# Mutations in a nanobody designed against a Chitinophaga bacilliredoxin

The target was a putative bacilliredoxin of the YphP/YqiW family from Chitinophaga.

Target sequence: MPYSPLLIKPFRDELMDVGVKELLTPEEVDKIMAQDGTTLVVINSVCGCAAGMARPAIRMVMENAGVKKPDRVVSVFAGQDLEATARFRNYIADIPPSSPSIAMFKDRELIYFLPKHRIEGRDAHALAEELTGVFEEFLAV

Starting nanobody, numbered sequentially along the chain: QLQLVESGGGLVQAGGSMRLSCAASRNVRYLIVGWHRQAPGKQRELVAKILGSRTDYADSVKGRFTISRDNTKNTVYLQMNSLKVEDTAVYYCAASIRGMESPYWGQGTQVTVSS

Structure prediction before any mutation:
């Protein structure tokens, strides 16, 4: 069941404040997923490992001017924006659902997926370094 | 959704050559793709893997086996030269999405090397 909008607003703002575009509807998801180039999708969550690891790691990466970033960095909010989240998951239907999670696409092909169990218990700096390495590998000209 | 189908196995004499193919249902350009093998009574072992331009080989096959990829055909190959009886095994193709633990596996293809 979705939480109160006021309770979860800080979790949305944490990503939006660093330039992540929130996808709130299935139509917004479809529009983004139809694009070539590179897209990072953050599956946001109220869970503690999203707060302690995933969102801080995204902030570190987005605030680092020395890191080349995907063409688009977007989010869906699992447990809150149910229809948008379900629509996104249809694009990766062969992957078991988990939240938080992080996916990356290049030319509409899934190239990276980090499920919840690979996020929890990790240092946010270590996660940011992993993301940076993925960007360096797949965004090179 | 990702499906992997191995082909090219069969019977070959020692010293011979054989090429295995792994056809994927989707683009594998950005995935880690590997060949594993399992001989009777032994554990499955990694033989070779490819990610981008990087390749890695088990010591037992270095200099004899070559992994390569054709992205236009979504196919990964294992060229096996100077085959030995000990190379007899079921060969499996595996593909991994970066970040995940579990690969997708093919059904396997039998390679039998006779003396």

All structures and binding outcomes described here were computed, not measured.

## Round 1: G99T

Gly99, in the binder's CDR3, hydrogen-bonded through its backbone to target Arg118. In the G99T variant, the predicted interaction with the target was weakened, and the starting design remained the running best. The variant could not be placed reliably on the target. A β-branched side chain may not suit the space or backbone shape available to glycine.

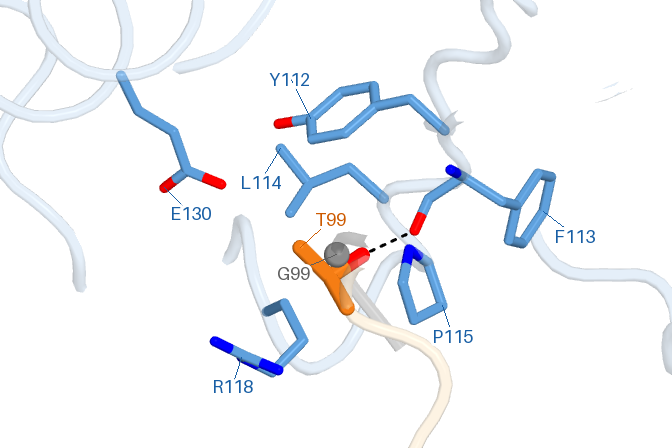
G99T, with the old residue in gray, the new in orange, and target residues including Tyr112, Phe113 and Arg118 in blue. Here and below, any dashes link polar atoms that lie close in one sampled model; the text goes by what most predictions agree on, which may be fewer bonds.

## Round 2: S53R

Ser53 in CDR2 had no stable contact with the target. The modelled grip of the S53R variant neither tightened nor loosened, and the mutation was not kept. Arginine found no lasting partner either, suggesting that this position lay outside the interface.

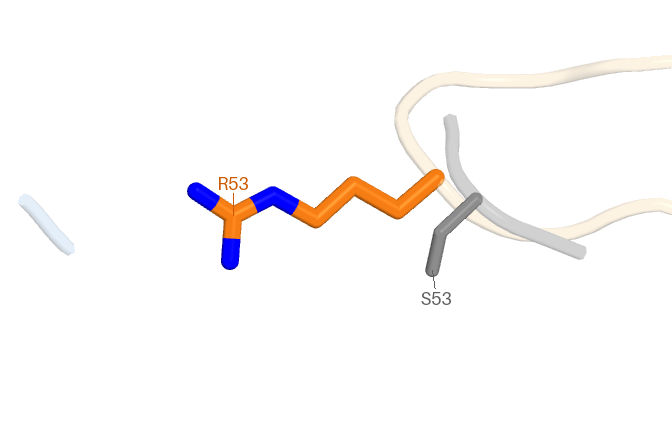
S53R, with no target residue near enough to be drawn.

## Round 3: Y30M and R98H

Tyr30 in CDR1 lay against target Lys106, Ile111 and Phe138. Arg98 in CDR3 rested on target Tyr112, paired backbones with Phe113 and formed a salt bridge to Glu137. The Y30M/R98H variant lost predicted affinity and was dropped.

Met30 kept the same three partners. His98 made backbone hydrogen bonds with target Ile111 and Phe113 and touched Tyr112 and Phe138, but lacked the salt bridge. Among other shifts, binder Met100 lost its backbone bond to target Phe113. These polar losses may have outweighed the gains, although neither mutation was tested alone.

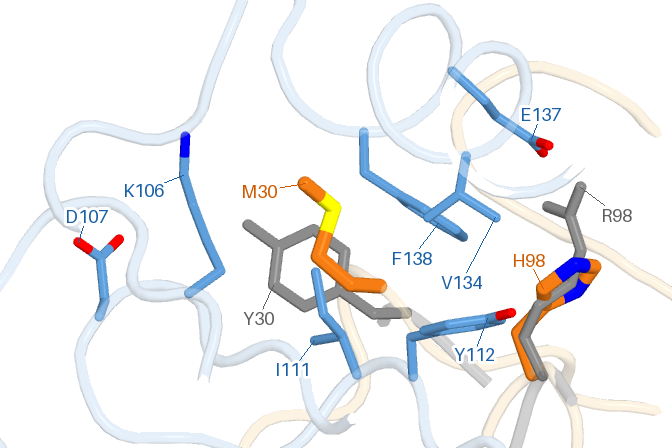
Y30M and R98H near target Lys106, Ile111, Tyr112, Glu137 and Phe138.

## Round 4: Y104R

Tyr104 in CDR3 only grazed target Asp94 and Ile95. The binder with Y104R was predicted to match the running best, which stayed unchanged. Arg104 made no persistent contact, so a nearby aspartate was apparently not enough to secure a salt bridge.

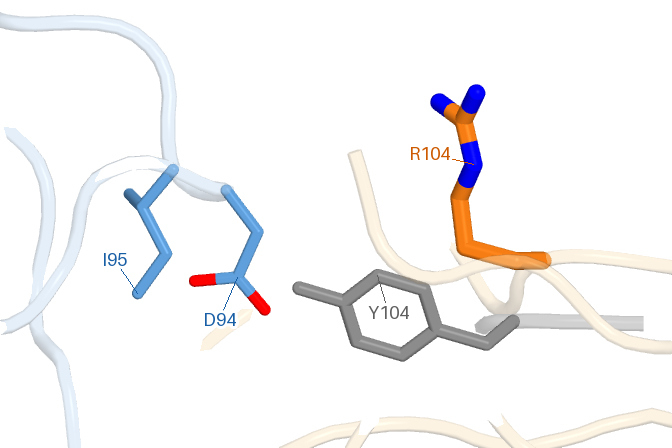
Y104R beside target Asp94 and Ile95.

## Round 5: G99E and M100F

Next to Gly99 and its bond to target Arg118, binder Met100 packed against target Ile95 and Phe113 and shared a backbone hydrogen bond with the latter. In the G99E/M100F variant, the computed interaction was greatly weakened, and both mutations were discarded. No dependable binding arrangement emerged. Round 1 made the loss of glycine a plausible cause, but the bulky phenylalanine could also have contributed.

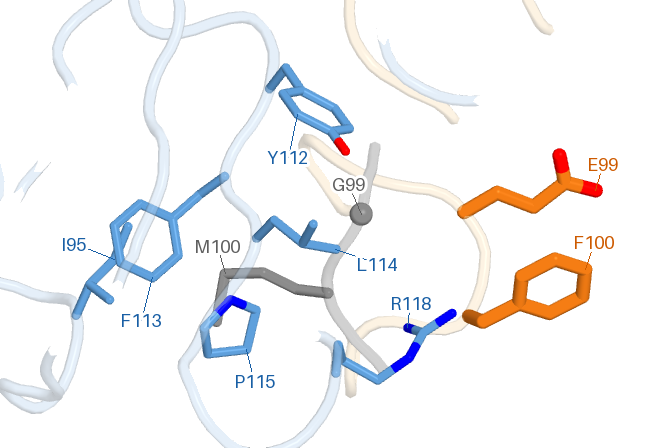
G99E and M100F laid onto the earlier design's pose, with target Ile95, Phe113 and Arg118.

## Round 6: M100L

This mutation changed only Met100, the binder residue lying against target Ile95 and Phe113. The predicted grip of the M100L variant was about the same, and methionine was retained. Leucine covered the same two residues without the backbone bond. Elsewhere, binder Arg29 and Tyr30 gained polar contacts to target Asp107, and binder Glu101 formed a salt bridge with target Arg118. The hydrophobic patch seemed to accept either side chain.

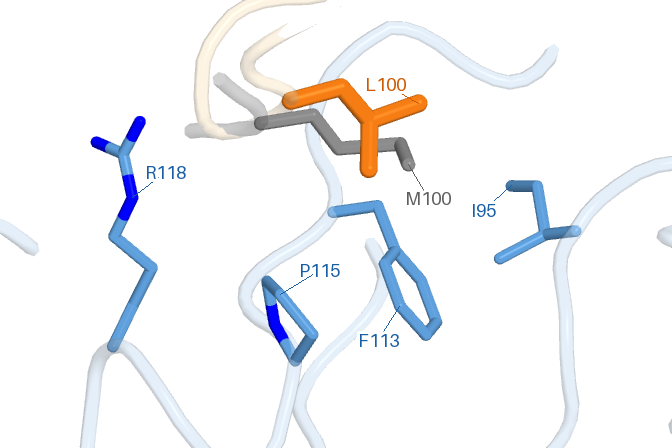
M100L among target Ile95, Phe113, Pro115 and Arg118.

## Round 7: N27K and G99V

Asn27 in CDR1 touched target Glu109, while the backbone of binder Gly99 engaged target Arg118. The N27K/G99V variant lost much of its predicted affinity and was rejected. Its position on the target was uncertain, as with the other Gly99 replacements. That shared behavior suggested a need for glycine, though the effect of N27K was not separated.

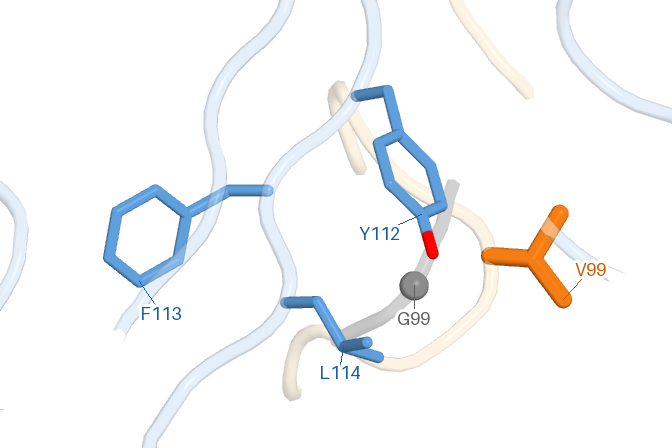
G99V laid onto the earlier design's pose, with target Tyr112, Phe113 and Leu114.

## Round 8: L51E

Leu51 in CDR2 made only marginal contact with target Glu137. The binder with L51E was predicted to outbind the running best and took its place. Glu51 had no consistent partner on the target, so its contacts did not explain the gain.

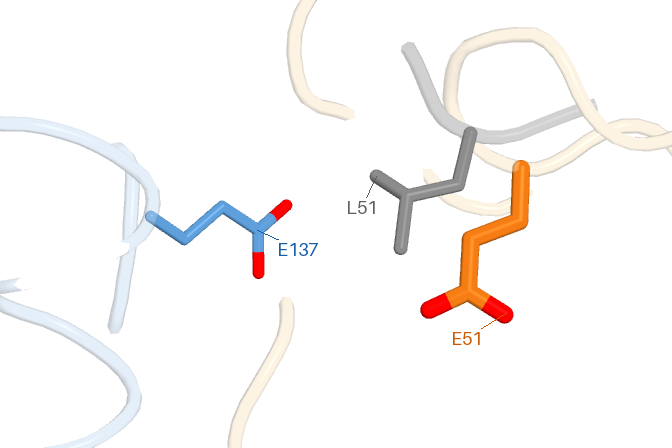
L51E near target Glu137.

## Round 9: R98Y and M100L

In the L51E design, Arg98 still engaged target Tyr112, Phe113 and Glu137, and binder Met100 still met target Ile95 and Phe113. In the R98Y/M100L variant, the modelled interaction was weakened, and neither mutation was carried forward.

Tyr98 kept the backbone bond to target Phe113 and leaned on Phe138, but lost the Tyr112 contact and the salt bridge. Leu100 added a contact with target Pro115 while giving up its backbone bond. Because M100L had been neutral earlier, removal of the arginine was the likelier cause.

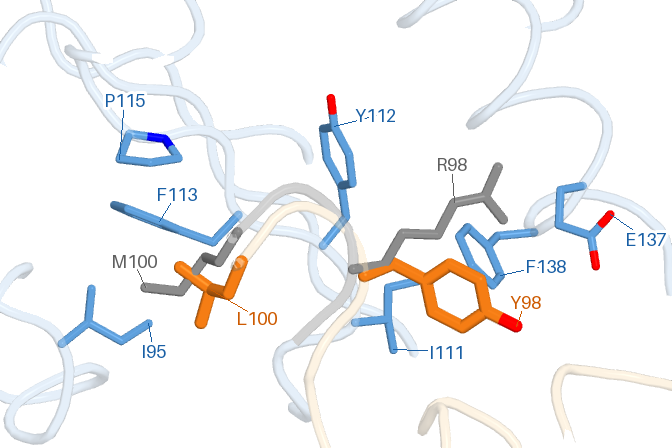
R98Y and M100L with target Ile95, Tyr112, Phe113, Pro115, Glu137 and Phe138.

## Round 10: R98Y

Here Arg98, the binder's salt-bridge partner for target Glu137, was replaced on its own. The predicted grip of the R98Y variant loosened sharply, and arginine stayed. The binder adopted a different pose, with Tyr98 against target Arg118. Arginine's charge pairing probably helped to hold CDR3 in register. Why the loss had been smaller alongside M100L was unclear.

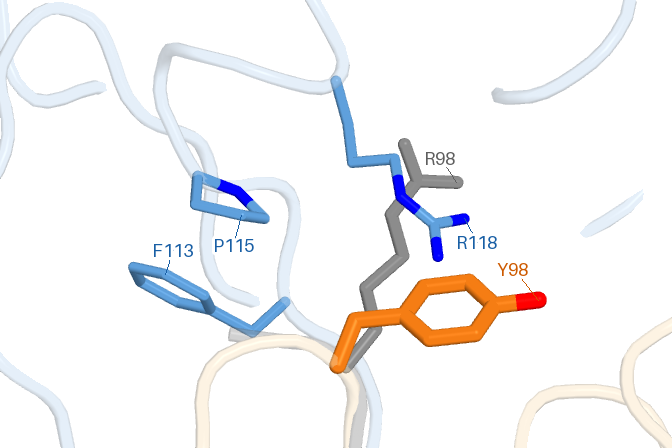
R98Y with the old binder laid onto the new pose, beside target Phe113, Pro115 and Arg118.

## Round 11: R26N and N27K

In the running best, Arg26 of CDR1 formed a salt bridge with target Asp94 and lay against Leu110, while binder Asn27 touched target Glu109. The R26N/N27K variant lost computed affinity and was set aside. Both new residues contacted target Glu109, with Lys27 also hydrogen-bonding to it through the binder's backbone. Neither formed a salt bridge, so a positive charge one position along apparently could not stand in for Arg26.

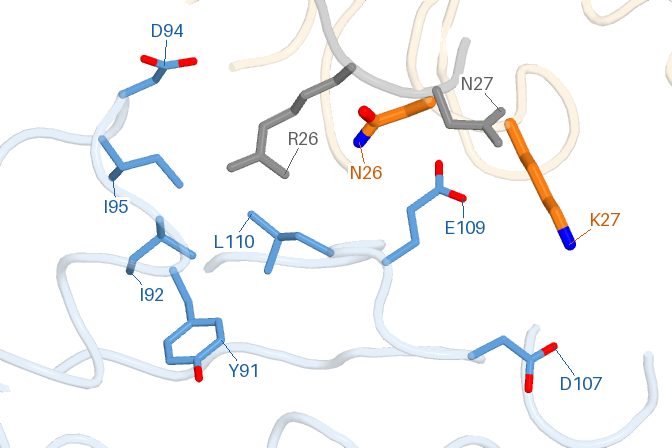
R26N and N27K near target Asp94, Glu109 and Leu110.

## Round 12: I97F and E101D

Ile97 in CDR3 sat against target Ile95, Leu110 and Tyr112, and binder Glu101 formed a salt bridge with target Arg118. The binder with I97F and E101D outbound the running best in the prediction, and both mutations were carried forward.

Phe97 covered target Ile95 and Leu110. Asp101 hydrogen-bonded to target His117 and touched both it and Arg118, without the salt bridge. Binder Arg26 also gained a hydrogen bond to the backbone of target Tyr91 and packing against Asp94. The ring may have fitted the hydrophobic surface better, and the shorter acid may have suited the histidine, but this round could not apportion the gain.

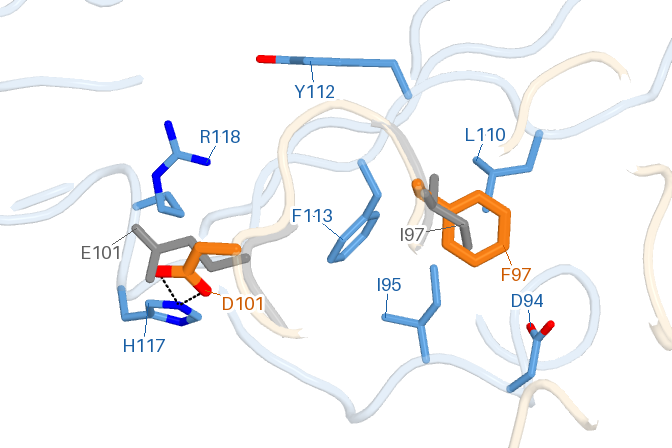
I97F and E101D with target Ile95, Leu110, Tyr112, His117 and Arg118.

## Round 13: R26K and Y30F

Binder Arg26 now engaged target Tyr91, Asp94 and Leu110, and binder Tyr30 rested on target Glu109, Ile111 and Phe138. In the R26K/Y30F variant, the predicted interaction was weakened, and the pair was not kept.

Lys26 merely brushed target Asp94, and Phe30 held target Ile111 and Phe138 but not Glu109. Lysine lacks arginine's broad, hydrogen-bonding guanidinium group, and phenylalanine lacks tyrosine's hydroxyl. Either difference could have mattered.

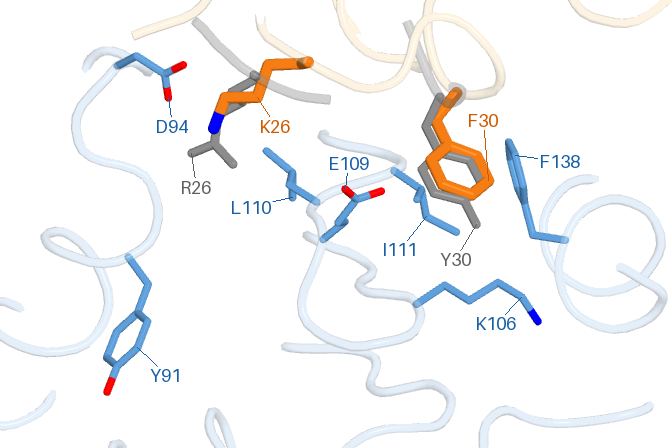
R26K and Y30F near target Tyr91, Asp94, Glu109, Ile111 and Phe138.

## Round 14: R26G and Y104N

Both binder positions engaged target Asp94, Arg26 through its salt bridge and Tyr104, by this stage, through a hydrogen bond to the target backbone. The modelled grip of the R26G/Y104N variant loosened greatly, and the running best stood. Neither new residue kept a stable contact. Releasing two holds on the same target loop may account for the size of the loss.

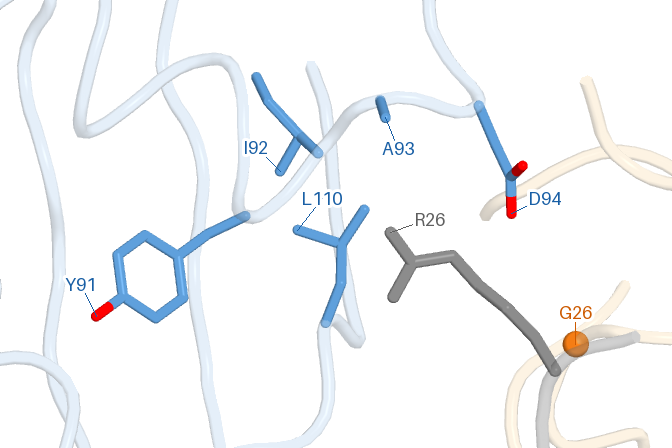
R26G beside target Tyr91, Asp94 and Leu110.

## Round 15: S96R

Ser96 in CDR3 had no regular partner on the target. The S96R variant gained predicted affinity and became the running best. Arg96 had no such partner either, leaving the gain unexplained by direct contacts. An effect on loop shape or overall charge was possible.

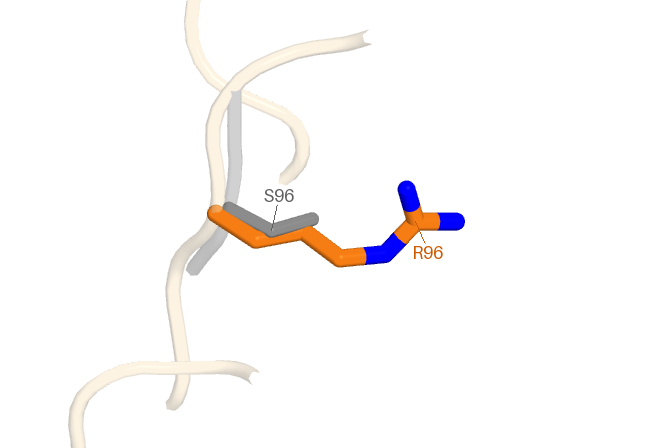
S96R, with no target residue within drawing range.

## Round 16: F97I

Binder Phe97, lying on target Ile95 and Leu110, was returned to isoleucine. The binder with F97I was predicted to underperform the running best, so phenylalanine remained. Ile97 regained contact with target Tyr112, but binder Arg26 lost its bond to target Tyr91 and its packing against Asp94. This reversal isolated a benefit of Phe97, which may have acted partly by helping to seat Arg26.

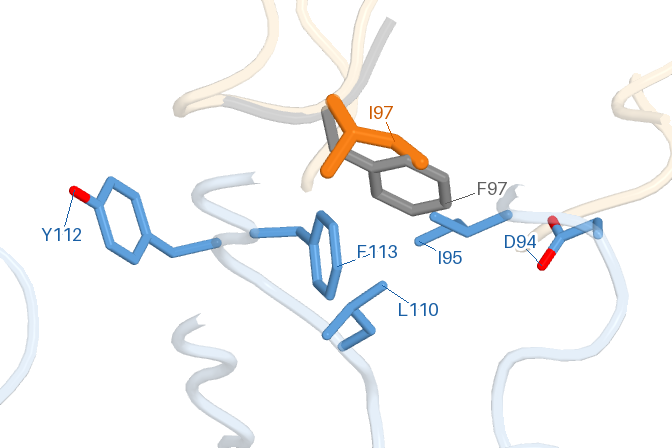
F97I among target Asp94, Ile95, Leu110, Tyr112 and Phe113.

## Round 17: Y30D

Binder Tyr30 spanned target Glu109, Ile111 and Phe138. In the Y30D variant, the computed interaction was weakened, and tyrosine was retained. Asp30 reached only target Ile111, and binder Arg26 no longer packed against target Asp94. A short, charged side chain probably covered this largely hydrophobic patch poorly and may have been repelled by target Glu109.

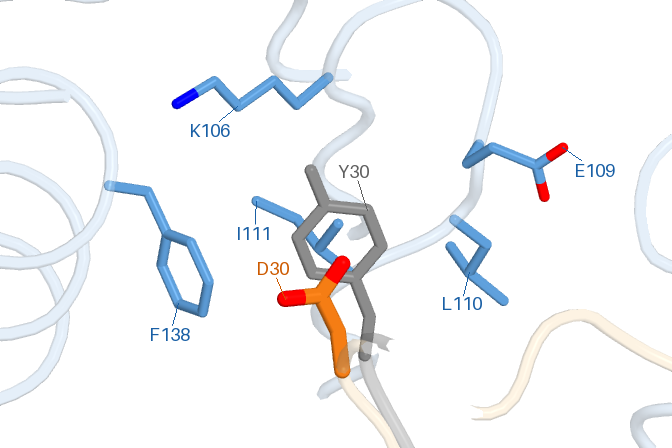
Y30D near target Lys106, Glu109, Ile111 and Phe138.

## The design with L51E, S96R, I97F and E101D

The best design overall carried these four mutations. It was predicted to bind far better than the starting nanobody, and its interface was modelled with confidence.

Final sequence: QLQLVESGGGLVQAGGSMRLSCAASRNVRYLIVGWHRQAPGKQRELVAKIEGSRTDYADSVKGRFTISRDNTKNTVYLQMNSLKVEDTAVYYCAARFRGMDSPYWGQGTQVTVSS

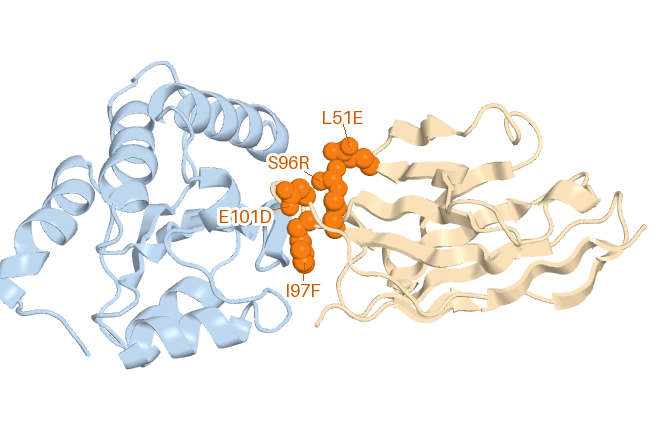
The final complex, with the target in pale blue, the binder in pale orange and the side chains changed from the start as orange spheres.

## What the target wants from a binder

The predictions favored a CDR3 that paired its backbone with the target strand at Phe113, through binder positions 98 and 100. Arginine was preferred at 98, where it reached target Glu137, and glycine at 99. Position 100 accepted methionine or leucine against target Ile95 and Phe113, while phenylalanine served better than isoleucine at 97, over target Ile95 and Leu110. Aspartate at 101 met target His117 and Arg118, although its own contribution was not isolated.

Around this core, the predictions favored arginine at binder position 26, engaging target Tyr91, Asp94 and Leu110, and tyrosine at 30, covering target Glu109, Ile111 and Phe138. Binder Tyr104 added a hydrogen bond to the backbone of target Asp94, but had been replaceable before that bond formed. Glu51 and Arg96 in the binder were favored without any stable contact.

The changes to avoid, by these predictions, were adding a side chain at 99, replacing Arg98 and putting a small acid at 30. Every variant lacking Arg26 also fared worse, even with lysine there, though each carried a second mutation.